The target was a phage head closure protein from Clostridium: MNCRSYKHKVIIKRPNGVIKNEDGLPVPNYEEILTCRARISNTSGKEINFANGEGSVITTRFYIRYIRDLKLTNEDILIYNGNQFNIIYCSNIKEENKEYEIVGEYNG

The starting design was a helical minibinder of 78 residues: DENLEYLKELLPLIKKARKNAKYYFLAKNAFRYFYLREERLSPEARRFFRKVKREYRRLRRKYSSKRGRRELREVRNQ

Structures and binding changes alike came from a computational model that assessed predicted interfaces; nothing was measured.

The site lay mostly on the target's strands. A largely nonpolar patch, formed by target Pro15, Gly17, Val18, Leu25, Pro26 and Pro28 and bordered by Lys20, met binder helices 1 and 2. Helix 2 also crossed a more polar surface that included target Asn74, Glu75, Asn86 and Asn107, while helix 4 reached target Tyr106. Each variant below was built from and compared with the parent, the best design at that point. All substitutions were in the binder.

## Variant 1: positions 6, 13 and 30

Tyr6→Met + Leu13→Phe + Ala30→Val altered three residues facing the nonpolar patch. In helix 1, Tyr6 lay against target Val18 and Ile19 and hydrogen-bonded to the Val18 backbone, while Leu13 rested on target Leu25 and Pro26. Ala30, in helix 2, only grazed target Pro26 and Pro28.

The combination was predicted to strengthen binding and became the parent. Met6 kept only the Val18 contact, Phe13 covered the same residues as the leucine, and Val30 nestled against target Val18, Pro26, Val27 and Pro28. Fuller packing at position 30 may have helped, but no substitution could be credited alone.

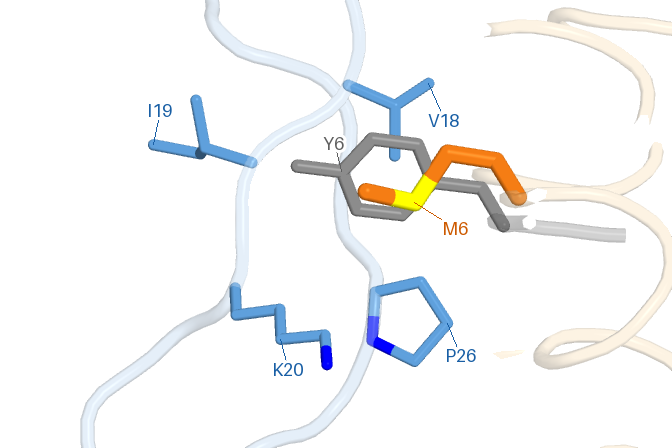
Tyr6→Met beside target Val18, Ile19, Lys20 and Pro26, with the old side chain gray, the new one orange and target residues blue. Here and below, any dashes link polar atoms that lie close in one sampled model; some don't hold up in repeat predictions, and the text doesn't count them.

## Variant 2: positions 13, 33 and 53

Phe13→Ile + Tyr33→Lys + Lys53→Glu spanned three helices. Phe13 touched target Leu25 and Pro26, and Lys53, in helix 3, had no consistent partner. Tyr33, in helix 2, covered target Pro15, Gly17, Val18 and Pro28 and hydrogen-bonded to the Gly17 backbone.

Predicted binding weakened greatly, and the binder could no longer be placed reliably. Replacing a broad ring with a flexible, charged chain on a nonpolar surface was a plausible cause, though the other substitutions may have contributed.

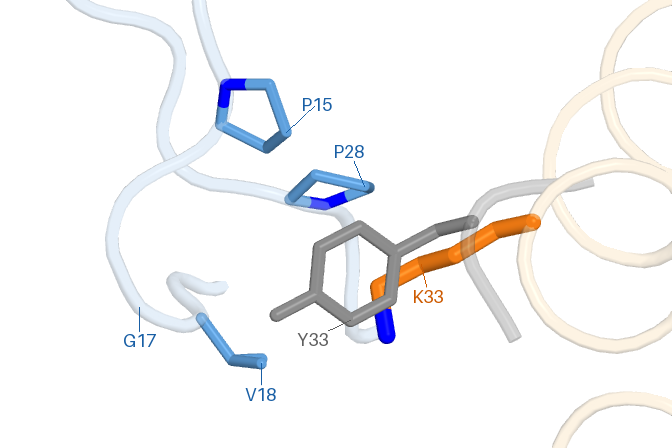
Tyr33→Lys with target Pro15, Gly17, Val18 and Pro28.

## Variant 3: position 34

Phe34→Tyr added a hydroxyl to a helix 2 ring that leaned on target Val18. This was predicted to strengthen binding, and it was carried forward. Tyr34 still leaned on Val18 and gained no hydrogen bond to the target, so the contacts did not explain the improvement.

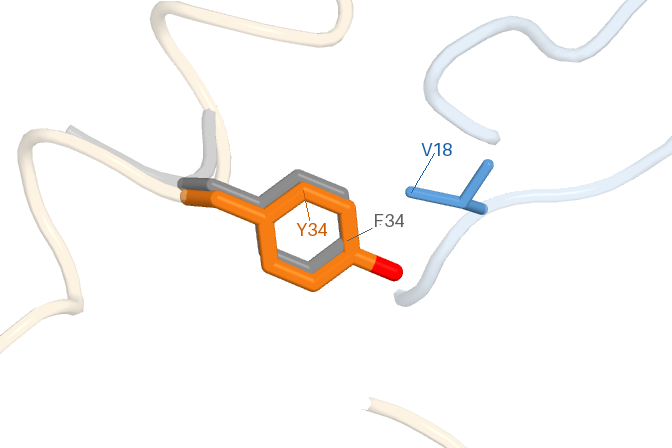
Phe34→Tyr next to target Val18.

## Variant 4: positions 9, 33 and 37

Glu9→Gln + Tyr33→Gln + Arg37→Lys replaced the ring on the nonpolar patch and two charged residues. Glu9, in helix 1, formed a salt bridge with target Lys20, as did Arg37, in helix 2, with target Glu75.

Together they were predicted to weaken binding severely. The binder shifted, both salt bridges disappeared, and Gln33 retained only target Pro28. Lost ring packing and lost charge pairing probably both mattered, in unknown proportions.

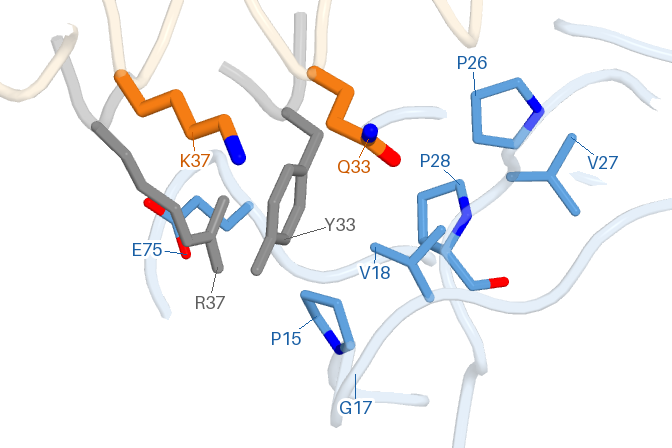
Tyr33→Gln + Arg37→Lys with target residues including Pro15, Val18, Pro28 and Glu75.

## Variant 5: position 9

Glu9→Lys reversed the charge of the residue paired with target Lys20. The model predicted much weaker binding. Lys9 put a positive charge near Lys20, and binder Met6, Phe13 and Tyr23 lost contact with target Val18, Pro26 and Leu25, respectively. Repulsion in place of attraction likely unsettled the neighboring packing.

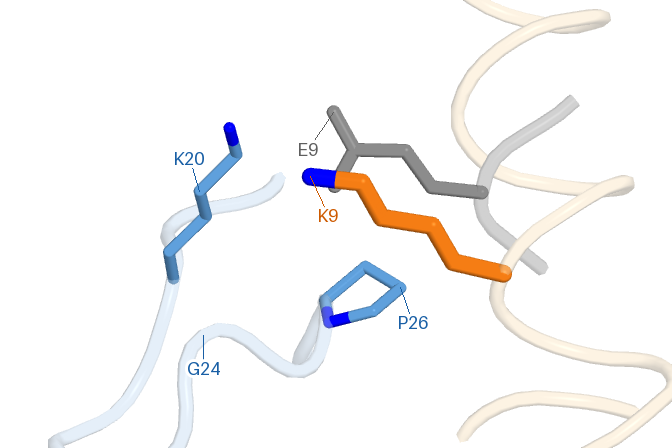
Glu9→Lys near target Lys20, Gly24 and Pro26.

## Variant 6: position 76

Arg76→Lys changed a helix 4 residue that lay against target Tyr106. Predicted binding stayed about level, and the parent was retained. Lys76 hydrogen-bonded to Tyr106 instead, which suggested an even trade between two modest interactions.

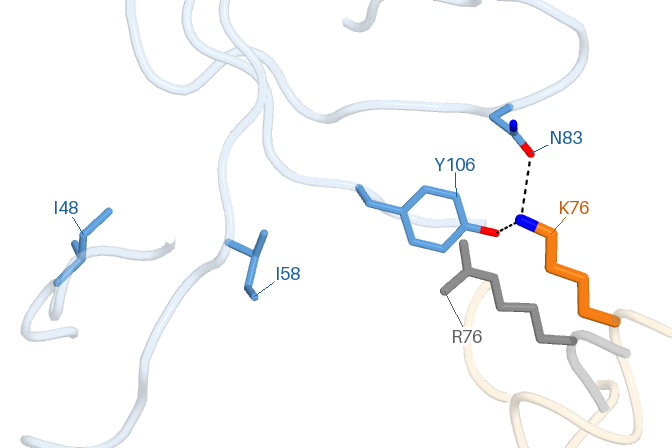
Arg76→Lys with target Ile48, Ile58, Asn83 and Tyr106.

## Variant 7: position 9

Glu9→Arg again replaced the salt-bridge partner of target Lys20. It was predicted to weaken binding. Arg9 lay against Lys20 despite their like charges, and the same nonpolar contacts were lost as with lysine. That side-chain contact may have softened the penalty, but both results pointed to a preference for negative charge here.

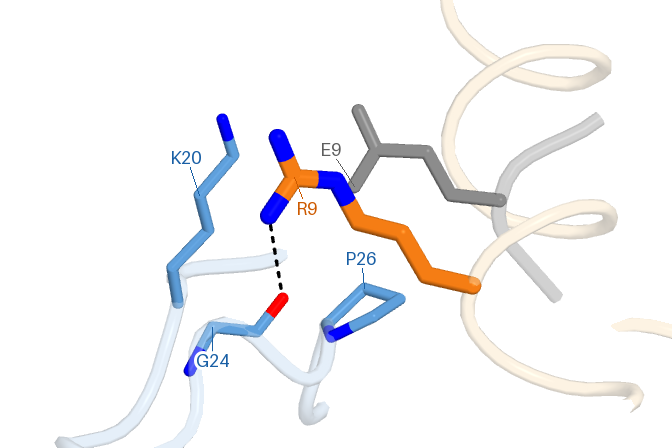
Glu9→Arg near target Lys20, Gly24 and Pro26.

## Variant 8: positions 29, 36 and 37

Asn29→His + Leu36→Ser + Arg37→Lys all fell in helix 2. Asn29 touched target Pro28 and hydrogen-bonded to target Asn107, Leu36 rested on target Asn74 and Glu75, and Arg37 paired with that same glutamate.

A large weakening of binding was predicted, with no dependable model of the complex. Histidine may have fitted poorly, or serine may have been too small to replace the leucine's packing, but these possibilities could not be separated.

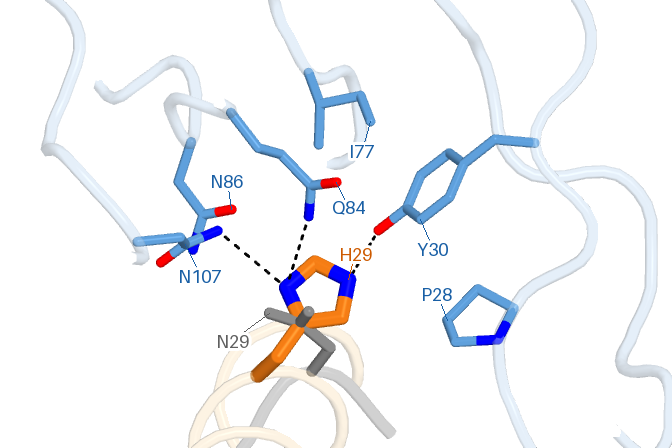
Asn29→His among target residues including Pro28, Tyr30, Gln84 and Asn107.

## Variant 9: positions 33, 36 and 37

Tyr33→Ser + Leu36→Arg + Arg37→Glu changed the ring over target Gly17 and Val18, along with two residues contacting target Glu75. This set was predicted to weaken binding sharply, and no trustworthy arrangement of the two proteins emerged. Serine probably left the nonpolar patch uncovered, and Glu37 may have repelled Glu75, although neither effect was isolated.

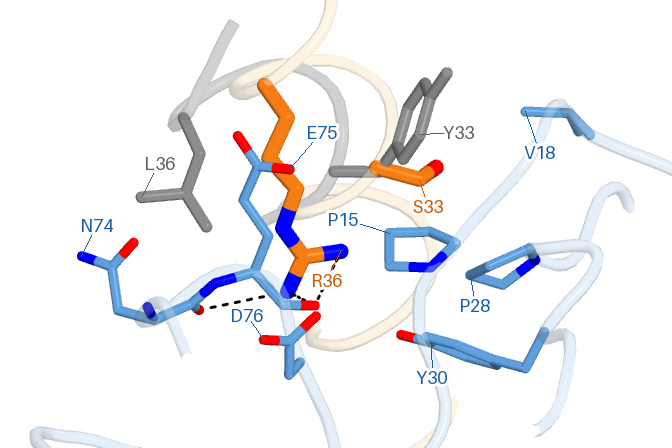
Tyr33→Ser + Leu36→Arg with target residues including Val18, Pro28, Asn74 and Glu75.

## Variant 10: positions 32, 33 and 60

Arg32→Leu + Tyr33→Arg + Arg60→Val involved helices 2 and 3. Arg32 hydrogen-bonded to the backbone of target Asn74 and touched target Asn86, Tyr33 covered the nonpolar patch, and Arg60 merely brushed target Glu54 and Gly55.

Computed binding was far weaker, and the binder's position was uncertain. Leucine's side chain could not supply the hydrogen bond, and arginine brought charge to a nonpolar surface; either might have been costly.

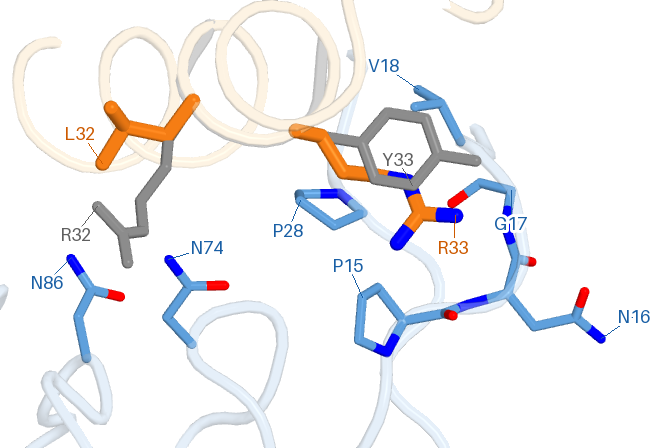
Arg32→Leu + Tyr33→Arg overlaid on the parent's pose, with target residues including Gly17, Val18, Asn74 and Asn86.

## Variant 11: position 16

Lys16→Asn removed a helix 1 charge that made no lasting contact with the target. Predicted binding was essentially unchanged, and the substitution was not kept. Asn16 found no regular partner either, consistent with a position outside the working interface.

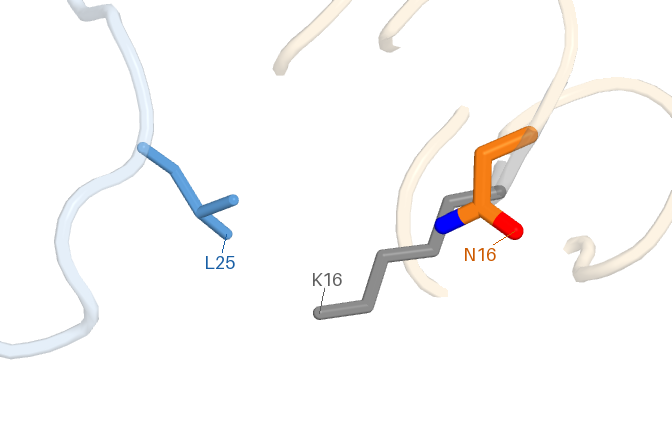
Lys16→Asn with target Leu25.

## Variant 12: position 69

Arg69→Trp put a large aromatic group in helix 4, where the arginine had no stable target contact. It made no appreciable difference to predicted binding, so the parent stood. Trp69 did reach Phe50 in a target loop, but this added contact apparently brought little net benefit.

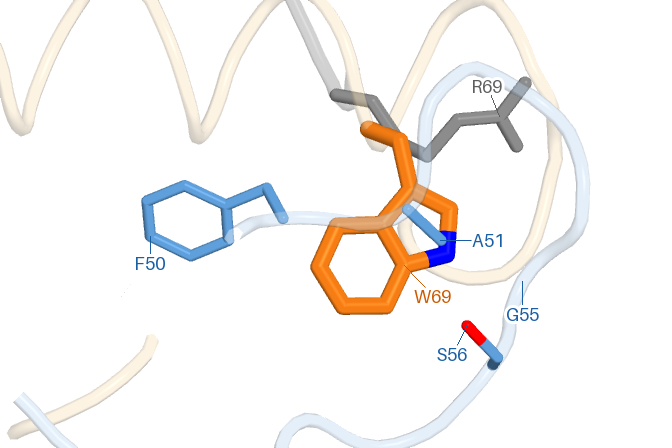
Arg69→Trp beside target Phe50, Ala51, Gly55 and Ser56.

## Variant 13: position 30

Val30→Asp replaced the side chain seated among target Val18, Pro26, Val27 and Pro28. The substitution was predicted to weaken binding. Asp30 kept only Val27, and contacts elsewhere rearranged, with binder Lys28 losing its hydrogen bond to target Asn107. A carboxylate is costly to remove from water, and this nonpolar patch likely offered little in return.

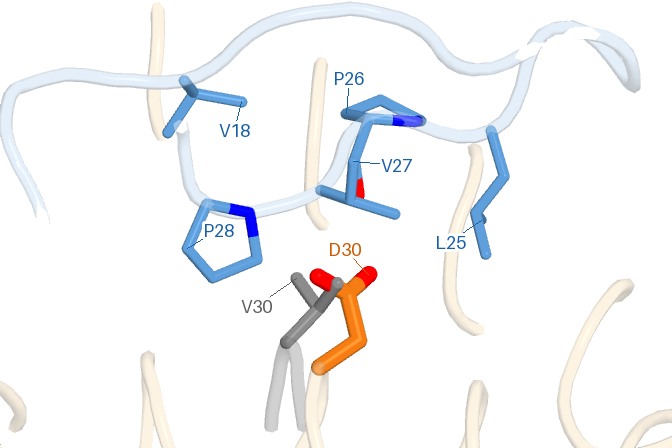
Val30→Asp among target Val18, Leu25, Pro26, Val27 and Pro28.

## Variant 14: position 37

Arg37→Val exchanged a salt-bridge partner of target Glu75 for a short nonpolar residue. Binding was predicted to remain about the same, and the parent kept its arginine. Val37 scarcely reached Glu75. Binder Arg40 also paired with that glutamate and may have made the lost bridge dispensable, or new packing by binder Met6 and Leu26 may have compensated.

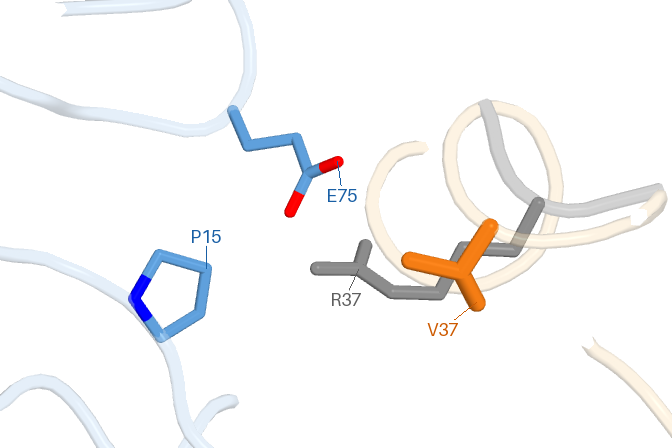
Arg37→Val with target Pro15 and Glu75.

## Variant 15: position 33

Tyr33→Phe removed only the hydroxyl from the residue that covered the nonpolar patch and hydrogen-bonded to target Gly17. Predicted binding weakened. Phe33 still touched target Pro15, Val18 and Pro28 but lost both the bond and the contact with Gly17. This single substitution suggested that the hydroxyl mattered in its own right, perhaps by holding the ring in position.

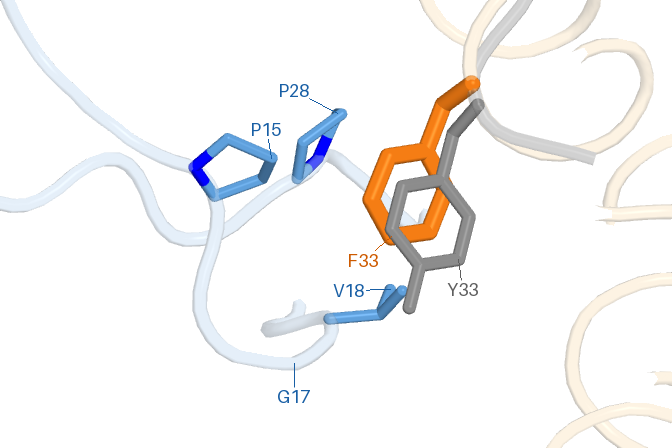
Tyr33→Phe against target Pro15, Gly17, Val18 and Pro28.

## Variant 16: position 29

Asn29→Asp put a similarly sized acid in place of the amide that touched target Pro28 and hydrogen-bonded to target Asn107. It was predicted to strengthen binding greatly, and the variant became the parent.

Asp29 kept Pro28, gained contact with target Tyr30, and exchanged the Asn107 bond for hydrogen bonds to target Tyr30 and Gln84. A carboxylate is a strong acceptor for hydroxyl and amide donors. Having such partners probably explained why aspartate suited binder position 29 but not position 30.

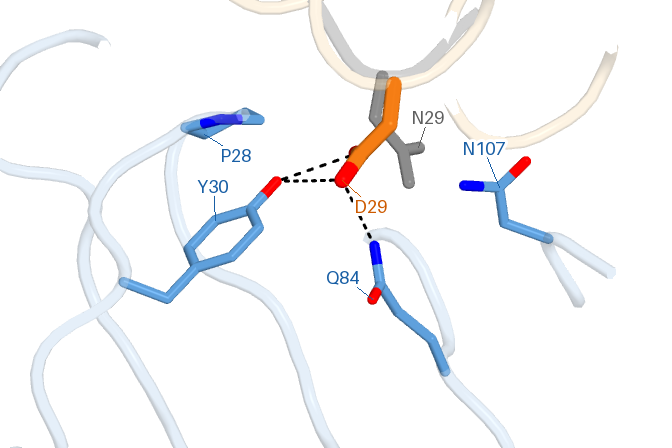
Asn29→Asp with target Pro28, Tyr30, Gln84 and Asn107.

## The resulting design

Variant 16 was the best design overall: DENLEMLKELLPFIKKARKNAKYYFLAKDVFRYYYLREERLSPEARRFFRKVKREYRRLRRKYSSKRGRRELREVRNQ

It carried Tyr6→Met + Leu13→Phe + Asn29→Asp + Ala30→Val + Phe34→Tyr. Its interface was modelled with confidence, and its predicted binding was far stronger than that of the starting design.

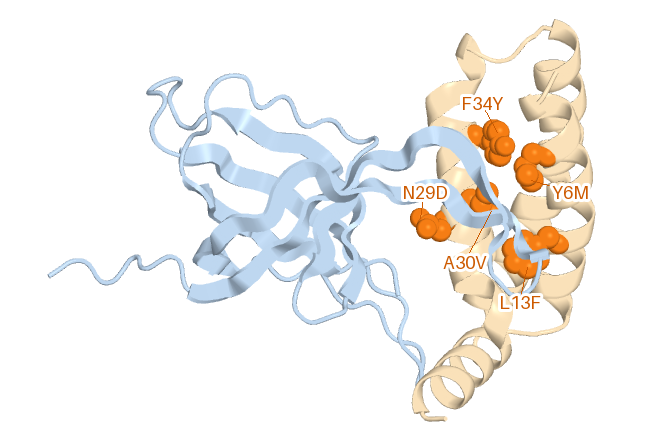
The final complex, with the target pale blue, the binder pale orange and side chains that differ from the start as orange spheres.

## What the target wanted

The predictions favored an interface carried by binder helix 2. Position 29 did best with aspartate, within hydrogen-bonding reach of target Tyr30 and Gln84. Position 30 suited a compact nonpolar residue such as valine, and position 33 a tyrosine, its ring on the nonpolar patch and its hydroxyl at the target Gly17 backbone. Tyrosine was also preferred at 34, for unclear reasons. Binder Arg32 and Leu36 contacted the polar surface but were never changed alone, so their individual worth remained open.

In helix 1, the predictions favored glutamate at position 9, opposite target Lys20. Nonpolar Met6 and Phe13 were supported only as a group with Val30. Binder positions 16, 37, 69 and 76 each tolerated the one substitution tried alone there, without gain.

The changes to avoid, on these predictions, were a positive charge at binder position 9, an acid at position 30, and any of the replacements tried for Tyr33, even phenylalanine.